# Redesigning a minibinder against a Streptomyces DUF2399 domain-containing protein

Target sequence: MDALASAGCVFAYHGDFDWPGIALANRVMQRYAAEPWRMSAVDYEYLATRAQLNGTPSIALIGPSSEAAWDKELAPTMDALGIALHEEAALDLLLEDLG

Starting binder: QKPLVTVMYFGGGIIAIKLNPKSASALADIIAEVVVKEYKKSKKIIKKNPKLKKFIKEVAKKSLKKYKKYKNDKKIIKKFEKIIKN

The predicted pose of the binder on its target:
């Protein structure tokens, strides 16, 4: 990873929308200068809404909150909806982004 | 043109690697080896999640197609094909 960053590779990160996942995303983005990849508050709200419309069982958001260094609106949005999402919720969108 | 993009499971999440086209040929072997290495580390987690498994296989197909534009190392190609097959 570090050798790739030194060569000018750009990293984009997508992780779980739960509090441990936000804390982890902060660390990954800081260590590798990774940009958020479909991890904004707008992305979360869309994905959470889509999951509810599709009838996907909700996962409760549990534990101490973590601020998202890349989007100040993300933690309040997650608190408001109270839904956790794992990375598989976004896989179709991530695949579209890859072309 | 658009940078080469490949993906791996890393640290509980998904990382995309984007390349400057000027660097793509020089880095293709290194990126391919890193992608294969990270797949091996995460193989058990990936196999337990059918949606993630399908995603990784599709990404591996895309990555191999892009790798072949720059390189033809048969050992690397076979490693990617193993990911796609499983």
């Amino acid at each position: 990873m570090d050798a790739l960053a030194s060569a000018g590779c750009v990293f984009a990160y997508h992780g779980d929308f739960d509090w441990p996942g936000i804390a982890l995303a902060n660390r990954v983005m800081q260590r590798y200068a990774a940009e958020p990849w479909r991890m904004s508050a707008v992305d979360y709200e869309y994905l959470a809404t889509r999951a509810q419309l599709n009838g996907t069982p909700s996962i409760a958001l549990i534990g101490p909150s973590s601020e998202a260094a890349w989007d100040k609106e993300l933690a309040p949005t997650m608190d408001a909806l109270g839904i956790a999402l794992h990375e598989e919720a976004a896989l179709d969108l991530l695949l579209e982004d890859l072309g | 043109q658009k940078p080469l993009v490949t993906v791996m499971y890393f640290g509980g999440g998904i990382i995309a690697i984007k390349l400057n086209p000027k660097s793509a040929s020089a880095l293709a072997d290194i990126i391919a080896e890193v992608v294969v290495k990270e797949y091996k580390k995460s193989k058990k987690i990936i196999k337990k999640n059918p949606k993630l498994k399908k995603f990784i296989k599709e990404v591996a197909k895309k990555s191999l197609k892009k790798y072949k534009k720059y390189k033809n190392d048969k050992k690397i190609i076979k490693k990617f094909e193993k990911i796609i097959k499983n």

All structures and outcomes here are model predictions, and none has been checked by experiment.

## Trial 1: F55W

Phe55, in the binder's second helix, lay against the target's Leu91, Leu94 and Leu95. With tryptophan there, the design scored level with the start, and the change was dropped. Trp55 hydrogen-bonded to the backbone of Leu91 but left Leu95, perhaps an even trade.

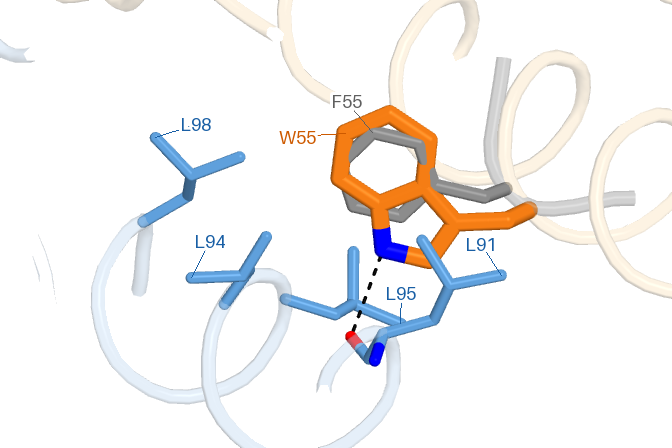
F55W beside the target's Leu91, Leu94, Leu95 and Leu98, with the old side chain gray, the new one orange and target residues blue. Only one of the repeated predictions is pictured each time, with dashes for its possible hydrogen bonds; the description keeps to bonds found in a majority of the models.

## Trial 2: M8Y and K51R

The binder's Met8 touched target Met1, and its Lys51 touched target Glu88. Changing both left predicted binding about the same, so the starting design stayed. Arg51 added a hydrogen bond to the backbone of Glu88, while Tyr8 left Met1 and only grazed target Glu87. These effects may have cancelled.

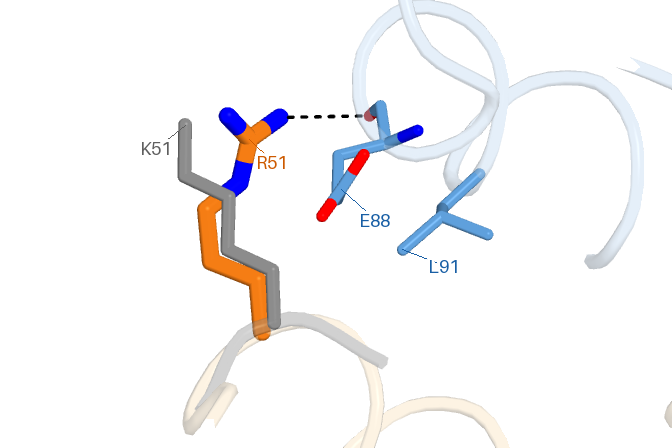
K51R near the target's Glu88 and Leu91.

## Trial 3: K18Y

Lys18, on the binder's second strand, made a backbone hydrogen bond with target Val10 and a salt bridge with Glu35. The tyrosine variant was a better predicted binder and became the best design so far. Tyr18 kept the backbone bond and rested against Val10. Covering that nonpolar side chain may be worth more than a salt bridge, which competes with water.

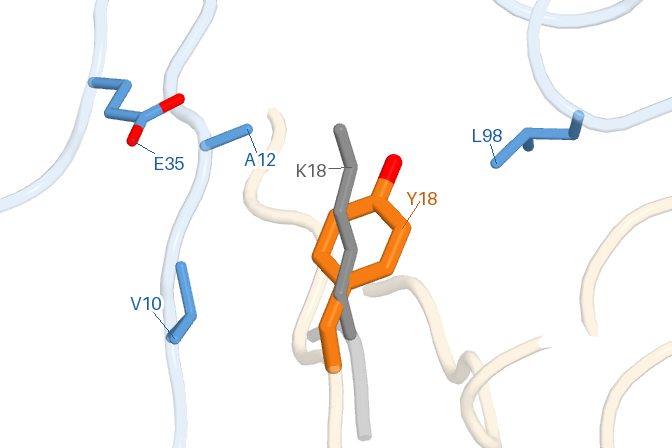
K18Y with the target's Val10, Ala12, Glu35 and Leu98.

## Trial 4: I17Y

Next door, the binder's Ile17 sat against target Cys9 and Phe11. Tyrosine scored far below the best design so far and was discarded. It reached Met1, Leu4 and Phe11 but left Cys9, and binder Ile14 lost target Trp37 and Leu94. The ring was probably too bulky to fit without shifting the strand.

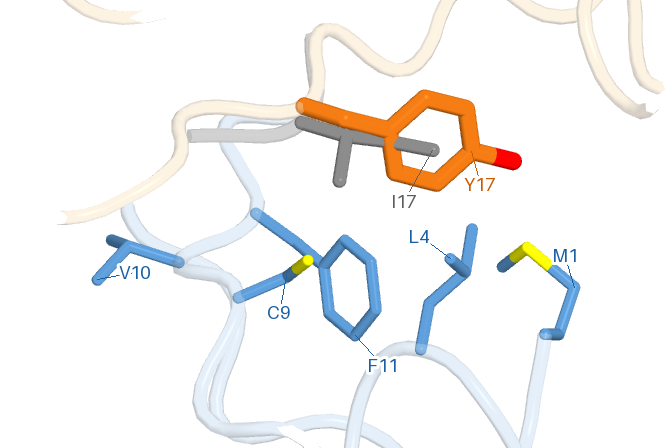
I17Y among the target's Met1, Leu4, Cys9, Val10 and Phe11.

## Trial 5: I15R

Ile15, on the same face of that binder strand, touched target Phe11. Arginine made a much poorer predicted binder and was rejected. Arg15 met Tyr13 instead, while binder Val7, Phe10 and Ile14 lost hydrophobic contacts. A charge is likely costly in such nonpolar surroundings.

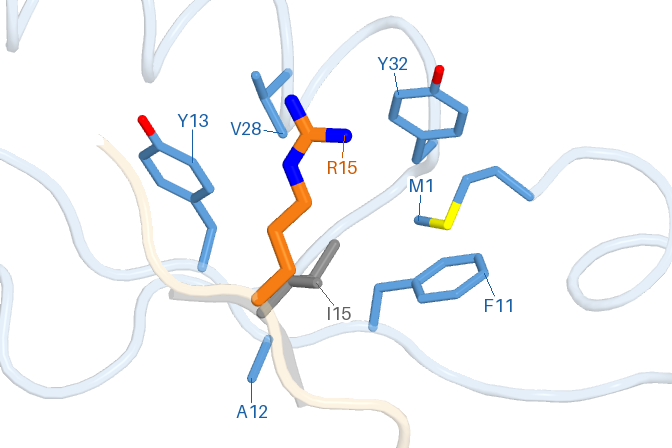
I15R with the target's Met1, Phe11, Tyr13, Val28 and Tyr32.

## Trial 6: F10W

The binder's Phe10 lay against target Met1 and Tyr32. Tryptophan scored on a par with it and was not adopted. The larger ring kept both partners and also reached Val28, suggesting that there is room here but little reward for filling it.

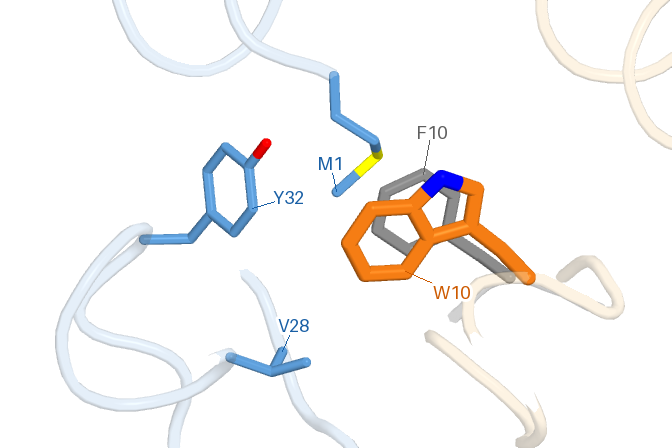
F10W beside the target's Met1, Val28 and Tyr32.

## Trial 7: S23Q and N49S

Ser23, in the binder's first helix, had no lasting target contact, while Asn49, in a loop, hydrogen-bonded to target Glu88. The design with both changes was expected to be a stronger binder and was carried forward. Gln23 hydrogen-bonded to the target backbone at Ala7 and Gly8, and Ser49 kept the bond to Glu88 while nestling against it. Glutamine's longer reach plausibly helped, though neither change was tried alone.

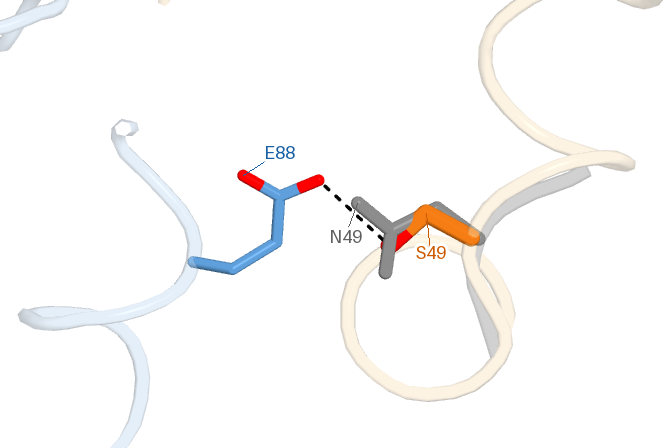
N49S next to the target's Glu88.

## Trial 8: L52W and K62E

In the binder's second helix, Leu52 brushed target Glu87, Glu88 and Leu91, and Lys62 hydrogen-bonded to the backbone of Gly99. Together the changes scored far below the best design so far, and both were dropped. Trp52 pressed against the residues leucine had brushed and hydrogen-bonded to Glu88, but Glu62 had no stable partner. The target chain ends at Gly99, so its carboxylate might repel glutamate. Crowding by tryptophan could also be responsible.

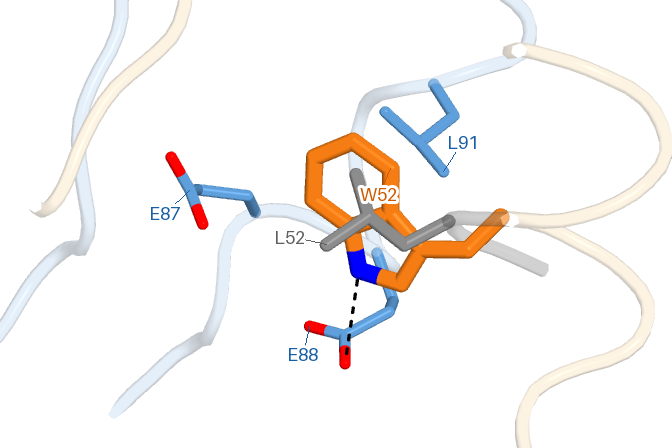
L52W against the target's Glu87, Glu88 and Leu91.

## Trial 9: I31A and L52R

The binder's Ile31 touched target Leu4, and Leu52 still skimmed Glu87, Glu88 and Leu91. This pair gave a better predicted binder, which became the best design so far. Ala31 still reached Leu4, and Arg52 formed salt bridges with both glutamates. Charge pairing or a closer fit at Leu4 could explain the gain, and this trial could not separate them.

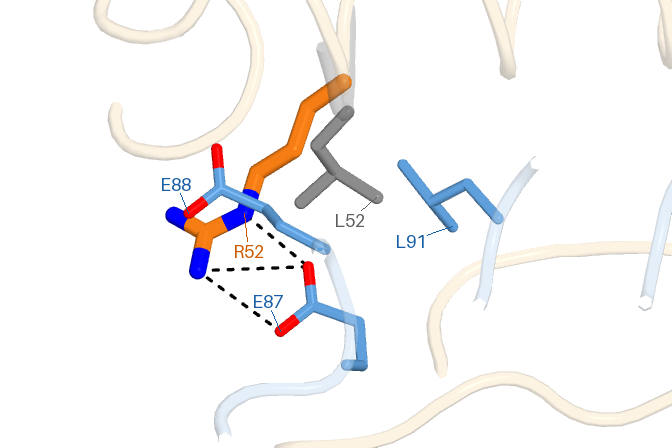
L52R with the target's Glu87, Glu88 and Leu91.

## Trial 10: Q1N

Gln1, at the binder's tip, had no persistent contact with the target. Asparagine left the prediction essentially unchanged and was not kept. It found no partner either, which probably explains why it mattered so little.

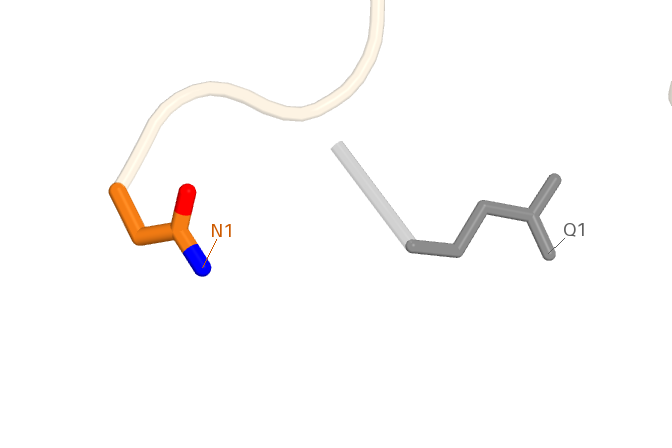
Q1N, with the old binder laid onto the new pose and no target residue near enough to draw.

## Trial 11: I14L and L27F

The binder's Ile14 made a backbone hydrogen bond with target His14 and touched Glu87 and Leu94, while its Leu27 met Leu4 and Ala7. The double variant was expected to be a weaker binder and was set aside. Leu14 kept the backbone bond but lost Leu94. Phe27 lost Leu4, as did binder Ile30 and Ala31, hinting that the ring pushed the helix away. Either change could have contributed.

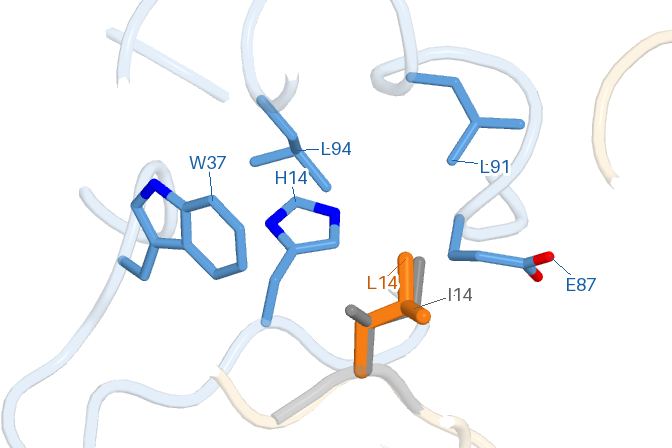
I14L among the target's His14, Trp37, Glu87, Leu91 and Leu94.

## Trial 12: V34N

Val34, in the binder's first helix, rested on target Met1. Asparagine scored about the same, so valine stayed. Asn34 kept the contact and hydrogen-bonded to the backbone of Met1, which may only have repaid the cost of taking a polar group out of water.

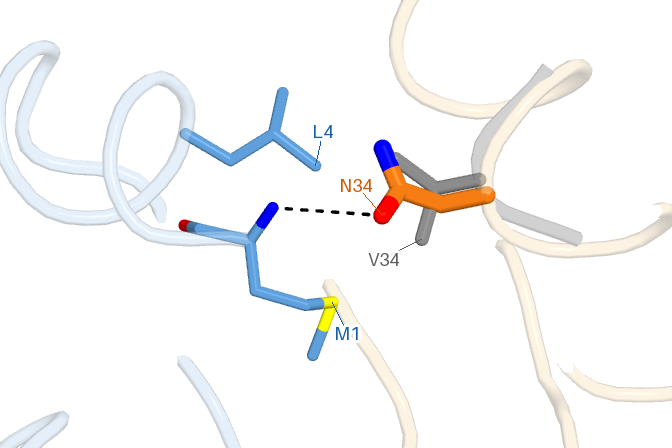
V34N near the target's Met1 and Leu4.

## Trial 13: R52L

The binder's Arg52 held salt bridges with target Glu87 and Glu88. Restoring leucine scored above the best design so far, and the change was kept. Leu52 and binder Ile14 both settled against target Leu91, and binder Gly11 regained a backbone hydrogen bond to Tyr13. Nonpolar packing apparently outweighed the salt bridges.

This design differed from that of trial 7 only by I31A, so the gain in trial 9 most likely came from alanine.

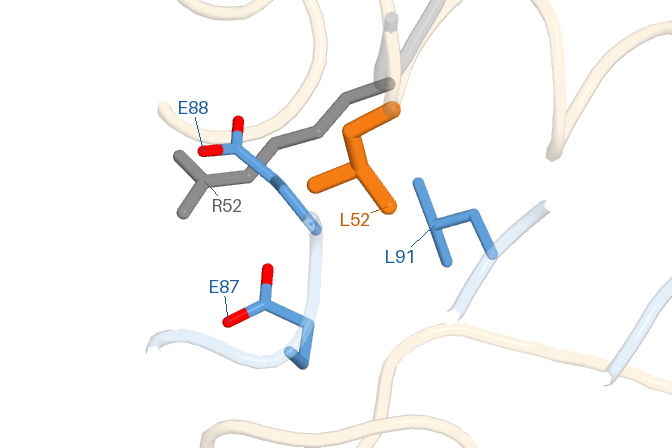
R52L beside the target's Glu87, Glu88 and Leu91.

## Trial 14: A16I and Y18L

The binder's Ala16 made a backbone hydrogen bond with target Ala12 and touched Trp37, while Tyr18 was bonded to and lay against Val10. Changing both produced a poorer predicted binder, which was discarded. The new residues kept those contacts, but binder Ile14 lost Leu91 and Ile17 lost Met1. Extra bulk at 16 or the missing ring at 18 may have unsettled the strand.

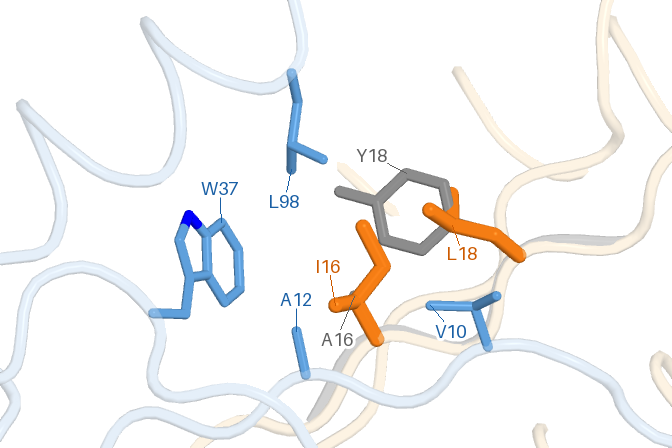
A16I and Y18L with the target's Val10, Ala12, Trp37 and Leu98.

## Trial 15: I14L

Besides its backbone bond to target His14, the binder's Ile14 now touched Trp37, Leu91 and Leu94. Leucine, this time alone, scored below it and was rejected. The backbone bond survived, but the side chain exchanged those hydrophobic partners for Glu87. Isoleucine branches closer to the backbone, a shape that favors strands and probably fits this site better.

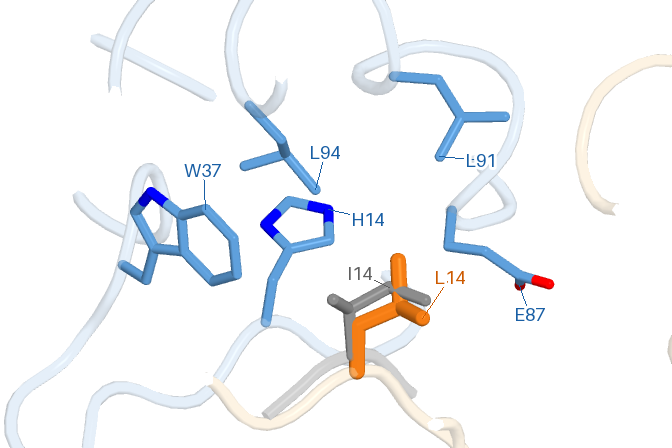
I14L with the target's His14, Trp37, Glu87, Leu91 and Leu94.

## Trial 16: V59A

Val59, in the binder's second helix, made only glancing contact with target Leu95 and Leu98. The alanine variant was expected to be a stronger binder and was kept. Ala59 was just as marginal a contact, but binder Phe55 and Lys62 now reached Leu98. Alanine favors helices, and its small size may have let this one sit closer.

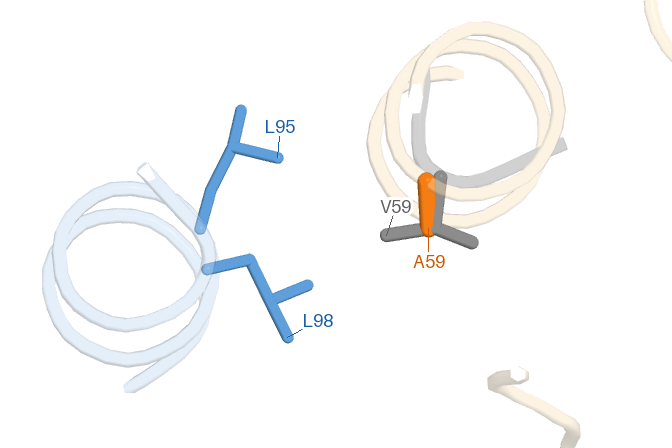
V59A near the target's Leu95 and Leu98.

## The resulting design

The best design overall carried K18Y, S23Q, N49S, I31A and V59A. It was a far better predicted binder than the start, with a confidently modelled interface.

Final binder: QKPLVTVMYFGGGIIAIYLNPKQASALADIAAEVVVKEYKKSKKIIKKSPKLKKFIKEAAKKSLKKYKKYKNDKKIIKKFEKIIKN

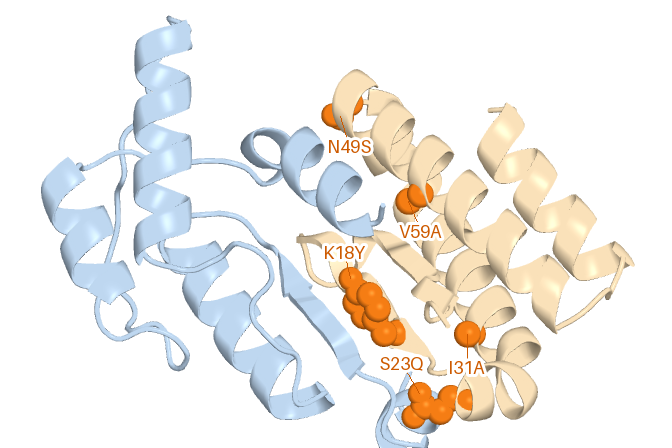
The whole final complex, with the target pale blue, the binder pale orange and side chains that differ from the start as orange spheres.

## What this target wants from a binder

The predictions favor a binder strand whose residues 14, 16 and 18 pair through the backbone with target His14, Ala12 and Val10. Along it they favor isoleucine at 14, compact hydrophobic residues at 15 and 17 against target Phe11, and tyrosine over lysine at 18. Arginine at 15, tyrosine at 17 and leucine at 14 are best avoided, and A16I with Y18L also fared worse.

In the flanking helices, the models favor nonpolar cover for target Leu4 from binder Leu27, Ile30 and Ala31, and for Leu91, Leu94, Leu95 and Leu98 from Leu52 and Phe55. Small alanines were preferred at 31 and 59, while enlarging Phe10 or Phe55 brought no gain.

The favored design also has Gln23, Ser49 and Lys62 hydrogen-bonding to target Ala7 and Gly8, Glu88, and Gly99 respectively, though none was tested alone. Salt bridges deserve caution: at both 18 and 52, the predictions preferred a side chain that covered nonpolar target surface.